# Substitutions in a minibinder for a Listeria methyltransferase

The target is methylated-DNA--[protein]-cysteine S-methyltransferase from Listeria.

Target sequence: MEISSLESPLGKLDLVVQNSYVTRISYGAKGLHETGSQEEKRVMNQLKEELTAYFSGELQQFQIDFQISGTPFEQSVYQTLLTIPYGEFWSYKEVARAIQNESSVRAVGQANRKNPLPILVPCHRVVQENGKLGGYNGADFQTKVALLELEMNHKNDFWT

Starting binder sequence: MLEKIREIYREFEELVDAFLTFFGNEIEEAGGDVEEAIRIAERAEKFVRLATKRLKRRLRALQ

Co-folded model of the target and the binder:
Amino acid sequence: MEISSLESPLGKLDLVVQNSYVTRISYGAKGLHETGSQEEKRVMNQLKEELTAYFSGELQQFQIDFQISGTPFEQSVYQTLLTIPYGEFWSYKEVARAIQNESSVRAVGQANRKNPLPILVPCHRVVQENGKLGGYNGADFQTKVALLELEMNHKNDFWT
Amino acid sequence: MLEKIREIYREFEELVDAFLTFFGNEIEEAGGDVEEAIRIAERAEKFVRLATKRLKRRLRALQ
């Protein structure tokens, strides 16, 4: 297991690589470090390069391999999030509709908040339309606004 | 069809309200700095435009 950290505009990130896959990204780093295999170090270096390019606006689509833990429902949510284009966003209702479970809006929100791989799995591209149910204006919403703003500023056709 | 359009527009209104509340709070935190308030307003404009582009896409999908 390779554990390292990266400075970002969102603060320090903790990064975890297991075998050939990124398995966790965490905000509010605890500063844990662990040295893994040479393969895990190569994957970690690629992750850091791609995240750095993402935060500079130079990378719009990640190539790094990752593995997402979660229930079958949670994995269906995360696979749906991966289909949301760079610089665009959906509502929780739209995600629930896309997984053919329109009554699951609250559970979609819970799955989105539990995302073990933020940024790579774009939970920031899902915004709650109704503040009464999700509590926007908190730290989580501020993070989503920052990431959406980064993407909008670097999307060539935003104003068209 | 009218009820579908009304629902799509209502969702747009709620989303815009959420963005404007967020940026309104940032303007309050700017403490009377006019240049910062203008920069915040310019950021808010981009988010309203994003919401409007989404509204149009959803309305077109009804056709």

All structures and outcomes here are computed predictions, not laboratory measurements.

## Mutant 1

Is the K46L, A51Y mutant going to bind the target worse?

Result: Yes, it is predicted to bind worse. The binder's Lys46 hydrogen-bonds to target Asn153 and lies against Phe158 and Trp159, while its Ala51 only grazes target Phe89. The mutant cannot be placed reliably on the target, so its contacts offer no explanation. The starting sequence remains the working design.

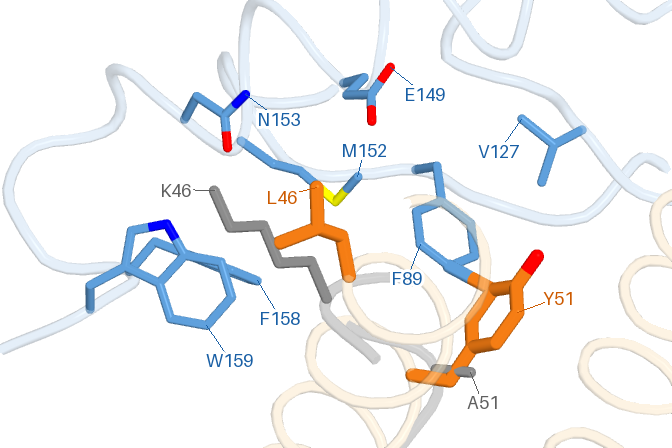
K46L and A51Y near target Phe89, Asn153, Phe158 and Trp159, with old side chains gray, new ones orange and target residues blue. Only one of the repeated predictions is pictured each time, with dashes for its possible hydrogen bonds; a bond that most other predictions lack is treated as absent in the text.

## Mutant 2

If we make E14G, do we lose affinity?

Result: No, we gain predicted affinity. Glu14, in the binder's first helix, hardly reaches target Glu129 and Asn130, whereas glycine forms a backbone-to-backbone hydrogen bond with Asn130. Removing an acidic side chain may let the helix approach this acidic loop. E14G joins the working design.

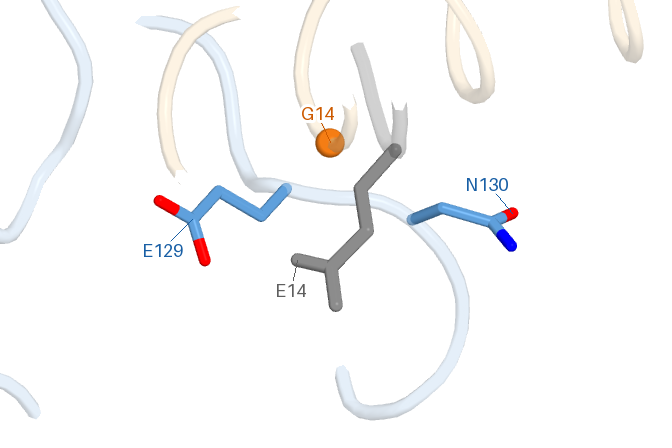
E14G beside target Glu129 and Asn130.

## Mutant 3

Should I expect F47G with R49K to boost binding?

Result: No, expect a steep decline. Phe47, in the binder's second helix, covers target Val145, Leu148, Glu149 and Met152, and glycine loses that contact. Binder Lys49 still reaches target Trp159 and adds Phe158, so the missing ring is the likelier cause, though neither substitution is tested alone. Neither is kept.

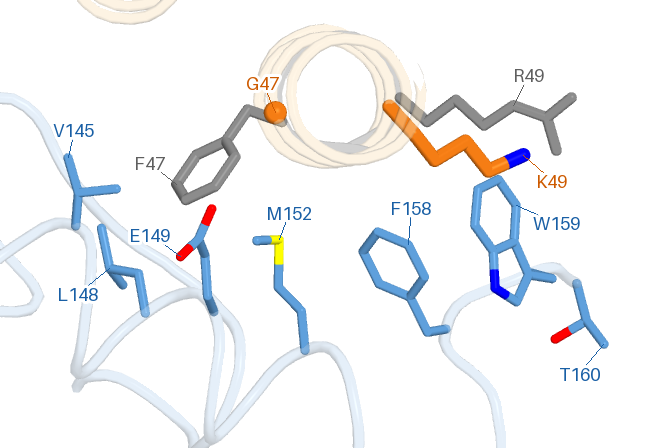
F47G and R49K with target Val145, Leu148, Met152 and Trp159.

## Mutant 4

Is the F22G, R49Y mutant an improvement over the working design?

Result: No, it is a large predicted step backward. Glycine gives up binder Phe22's packing against target Phe141, Gln142 and Val145, and nearby binder Phe19 loses contacts too. Binder Tyr49 lies against target Phe158 and Trp159 and hydrogen-bonds to the latter's backbone, so lost hydrophobic packing seems the more plausible cause. The pair is dropped.

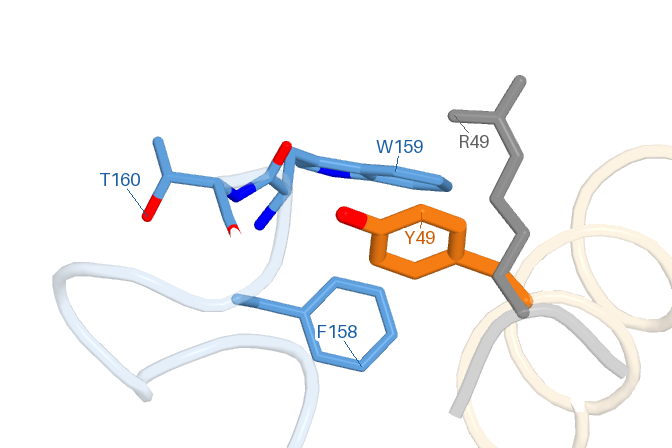
R49Y beside target Phe158, Trp159 and Thr160.

## Mutant 5

Does binding get worse or better with F47M and R54W?

Result: Better, according to the prediction. Binder Arg54 touches target Trp90 and forms a salt bridge with Glu94. Tryptophan instead rests on Phe89 and Glu94, hydrogen-bonding to the latter, while binder Arg57 picks up the salt bridge. Binder Met47 keeps target Glu149 and Met152 but loses Val145 and Leu148. The broad new ring may drive the gain, but its effect is not isolated. Both substitutions are carried forward.

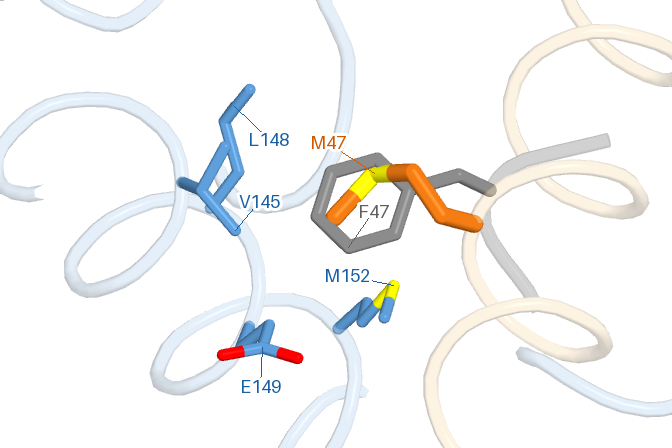
F47M facing target Val145, Leu148, Glu149 and Met152.

## Mutant 6

Is there any binding penalty from E7Y?

Result: None is predicted, and no bonus either. Early in the binder's first helix, Glu7's salt bridge with target Lys93 becomes a hydrogen bond from tyrosine. One polar contact seems to serve as well as the other, and Glu7 stays.

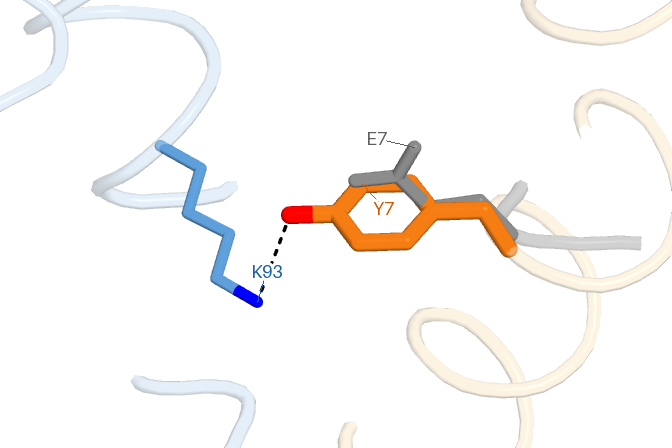
E7Y beside target Lys93.

## Mutant 7

Is the A18N, M47F mutant going to bind worse?

Result: No, it is predicted to bind better. Binder Ala18 only skims the target, but asparagine's longer, polar side chain hydrogen-bonds to the backbone of target Gln128 and rests on Gly131. Restoring binder Phe47 recovers target Val145 and Leu148. Either or both could explain the gain, and both enter the working design.

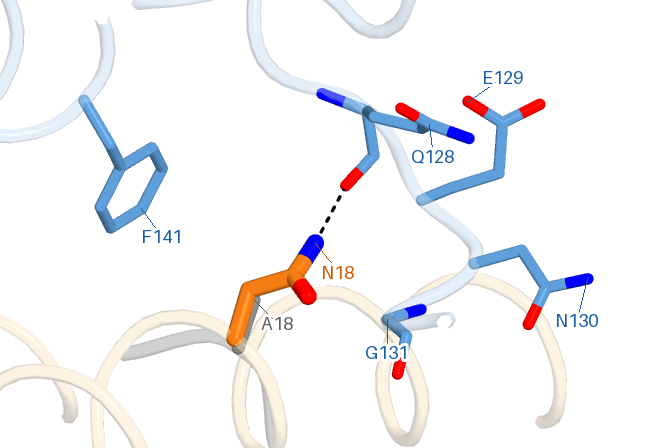
A18N near target Gln128, Asn130, Gly131 and Phe141.

## Mutant 8

If we make F19V, do we lose affinity?

Result: Yes, predicted affinity falls sharply. Phe19, in the binder's first helix, nestles among target Phe89, Val127 and Phe141, while valine makes no lasting contact. It is hydrophobic but apparently too short to reach this patch. Phe19 stays.

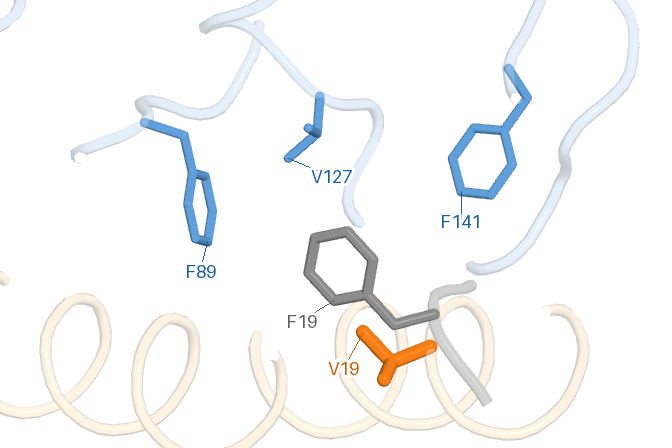
F19V facing target Phe89, Val127 and Phe141.

## Mutant 9

Should I expect F23E with R58G to boost binding?

Result: No, expect a large decline. Binder Phe23 normally touches target Val145, and binder Arg58 touches target Glu94. The mutant's placement is too uncertain to give new contacts. A charge beside a hydrophobic patch and a helix-loosening glycine could each hurt, and neither is kept.

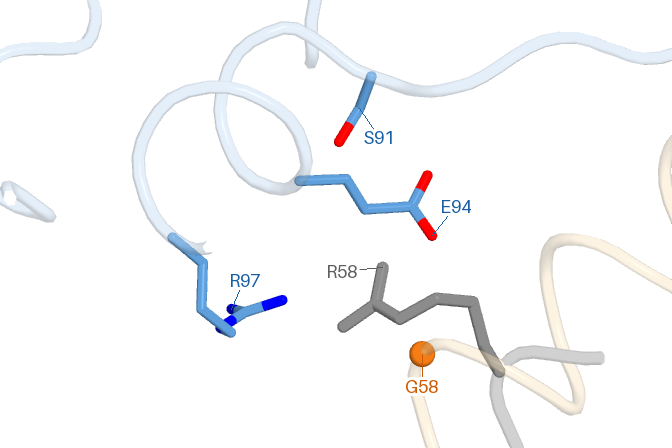
R58G near target Ser91, Glu94 and Arg97.

## Mutant 10

Is D17L an improvement over the working design?

Result: No, predicted binding is on par. Binder Asp17 just brushes target Gly131, and leucine sits more fully against it. Elsewhere, binder Arg49 loses its hydrogen bond to the backbone of target Trp159. The added packing may be too peripheral to matter, and D17L is not adopted.

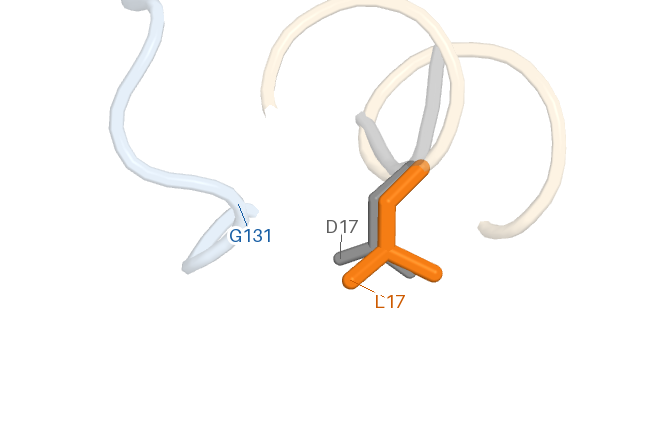
D17L beside target Gly131.

## Mutant 11

Does binding get worse or better with L15Q and R58K?

Result: Worse, by the prediction. Binder Leu15 contacts target Phe89, Val127 and Glu129, and glutamine loses Val127. Binder Lys58 gains a salt bridge with target Glu94 and avoids arginine's close approach to target Arg97. That looks favorable, so a polar residue at the largely hydrophobic position 15 may be the cost, though the two effects are not separated. Both are dropped.

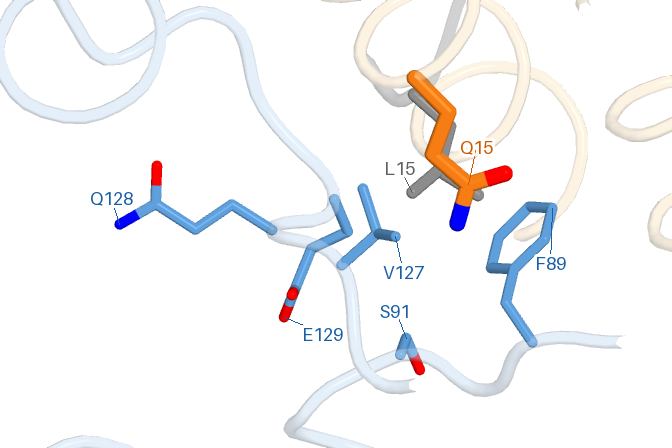
L15Q near target Phe89, Val127 and Glu129.

## Mutant 12

Any binding penalty from R58Y?

Result: Yes, a penalty is predicted. Arg58, late in the binder's second helix, leans on target Glu94 near the similarly charged Arg97. Tyrosine touches both and hydrogen-bonds to Arg97, so the contacts do not readily explain the decline. Arg58 stays.

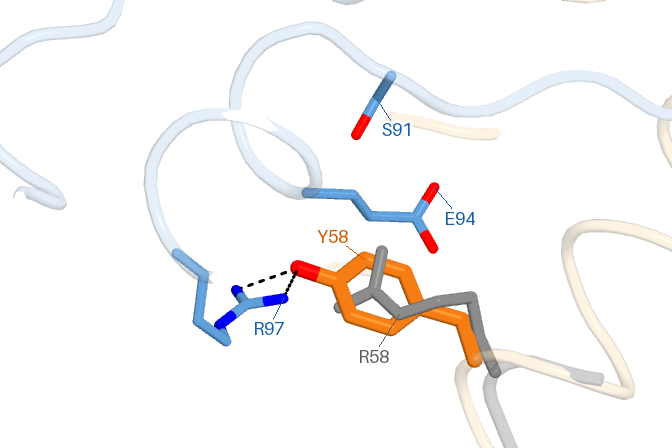
R58Y with target Ser91, Glu94 and Arg97.

## Mutant 13

Is the L50W mutant going to bind worse?

Result: Yes, modelled binding is worse. Binder Leu50 fits among target Phe89, Met152 and Phe158. Tryptophan also reaches Gly87, Glu88 and Leu148, but binder Lys46 and Arg49 lose their hydrogen bonds to the target. The bulky ring may disturb its neighbors' fit, and leucine is retained.

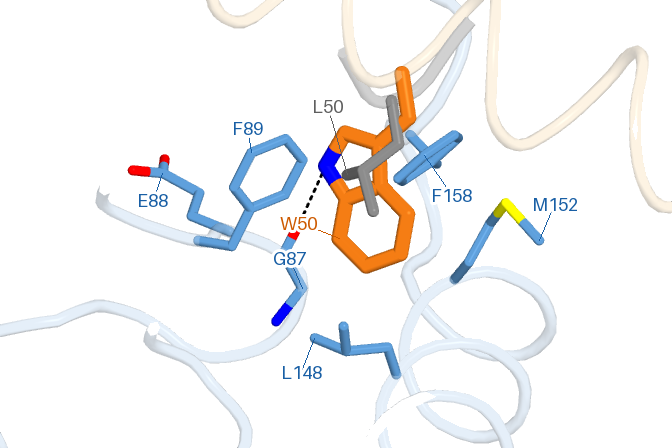
L50W among target Gly87, Phe89, Leu148, Met152 and Phe158.

## Mutant 14

If we make F19I and K46Y, do we lose affinity?

Result: Yes, computed affinity falls a long way. Like valine, isoleucine at binder position 19 has no stable hold on the target. Binder Tyr46 touches target Met152 and Trp159 but lacks lysine's hydrogen bond to Asn153. F19V suggests that losing the ring could explain much of this. Neither substitution is kept.

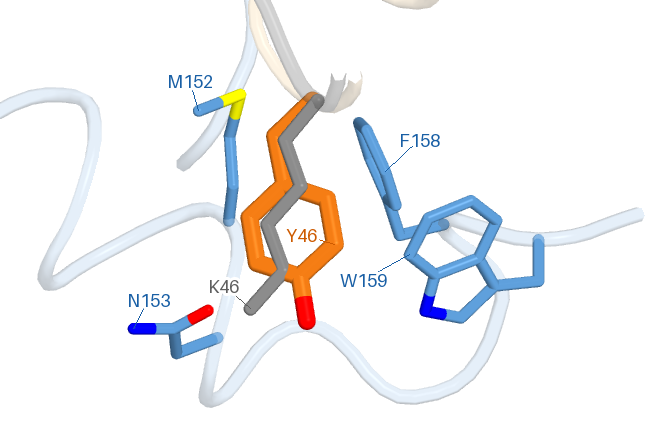
K46Y near target Met152, Asn153 and Trp159.

## Mutant 15

Should I expect R58P to boost binding?

Result: No, expect a decline. Proline keeps little of arginine's contact with target Glu94, and binder Arg49 and Lys53 lose their packing against target Phe158. Because proline cannot donate a backbone hydrogen bond, it may distort the second helix. The working design is unchanged.

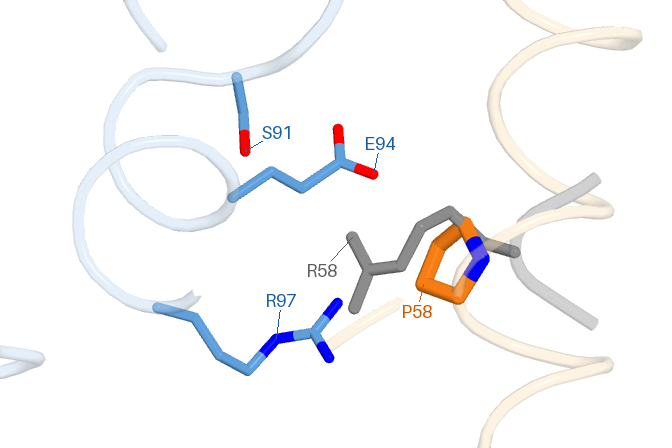
R58P near target Ser91, Glu94 and Arg97.

## Mutant 16

Is K46I an improvement over the working design?

Result: No, it is a predicted step backward. Isoleucine touches only target Met152, giving up lysine's hydrogen bond to Asn153 and its contact with Trp159. A long side chain with a polar tip seems to suit this spot, consistent with the mutants carrying leucine or tyrosine here. Binder Lys46 stays.

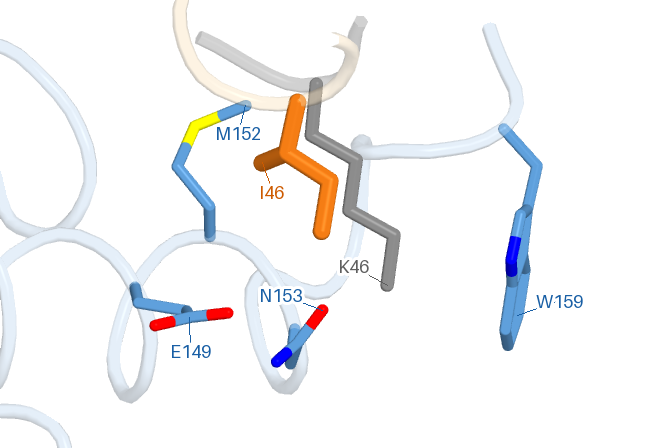
K46I with target Met152, Asn153 and Trp159.

## Mutant 17

Does binding get worse or better with D17N?

Result: Neither, in the prediction. Asparagine turns binder Asp17's glancing contact with target Gly131 into a hydrogen bond to its backbone. As with leucine, an extra contact here makes little difference, and Asp17 remains.

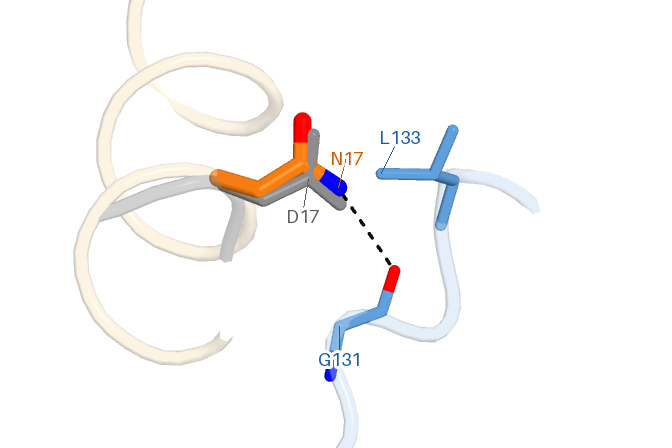
D17N beside target Gly131 and Leu133.

## Mutant 18

Any binding penalty from F19W with W54M?

Result: Yes, a heavy predicted penalty. Binder Trp19 still meets target Phe89, Val127 and Phe141. Binder Met54 touches target Phe89 and Ser91 but loses the packing and hydrogen bond with Glu94. That loss, crowding at position 19, or both could be responsible. The pair is dropped.

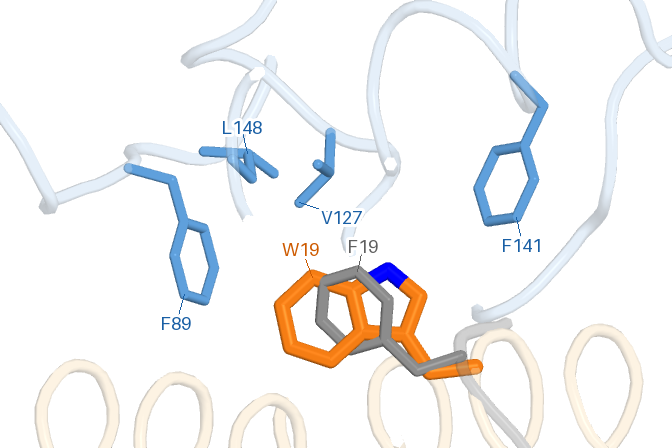
F19W among target Phe89, Val127, Phe141 and Leu148.

## Mutant 19

Is the E11D, N25H mutant going to bind worse?

Result: No, it is predicted to bind about equally. Binder Asp11 keeps glutamate's contact with target Glu129 and adds a salt bridge to Lys93, although its charge now lies close to that of Glu129. Binder His25 hydrogen-bonds to target Tyr136, where asparagine has no regular partner. Repulsion may offset these gains, and neither substitution is adopted.

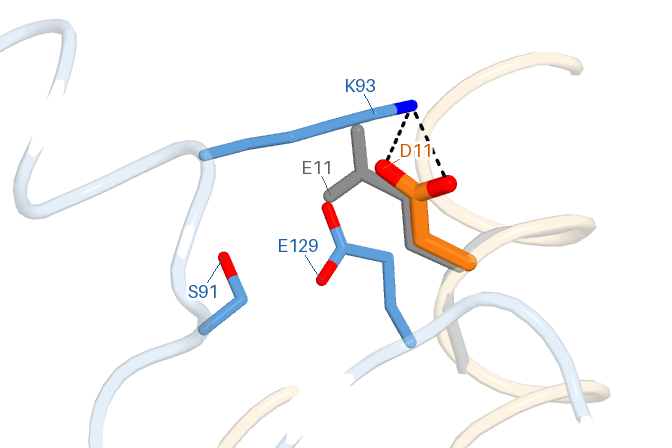
E11D near target Ser91, Lys93 and Glu129.

## Which design ranks best overall?

Mutant 7 does, and it is predicted to bind far better than the start. It carries E14G, A18N and R54W, with position 47 back to phenylalanine.

Final binder sequence: MLEKIREIYREFEGLVDNFLTFFGNEIEEAGGDVEEAIRIAERAEKFVRLATKWLKRRLRALQ

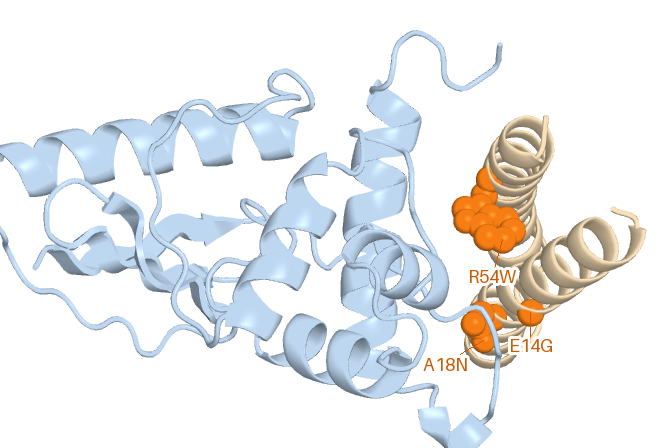
The final complex, with the target pale blue, the binder pale orange and the side chains that differ from the start as orange spheres.

## What does this target want from a binder?

The predictions favor well-fitted hydrophobic side chains over target Phe89, Val127, Phe141, Val145, Leu148 and Met152. Single substitutions support the binder's Phe19 and Leu50, while paired ones point to its Leu15, Phe22, Phe23 and Phe47. Methionine at 47 is tolerated, at least alongside R54W.

Around that core, they favor binder Gly14 and probably Asn18, both hydrogen-bonding to the backbone of a target loop. On the binder's second helix, they favor Lys46 reaching target Asn153, arginine at 58, and probably tryptophan at 54, spanning target Phe89 and Glu94.

They argue against shrinking the binder's core aromatics to small residues, enlarging Leu50 to tryptophan, making position 46 hydrophobic, or putting proline or tyrosine at 58. Polar replacements at 15 and 23 also look unfavorable. The new contacts tried at binder positions 7, 11, 17 and 25 bring no predicted gain.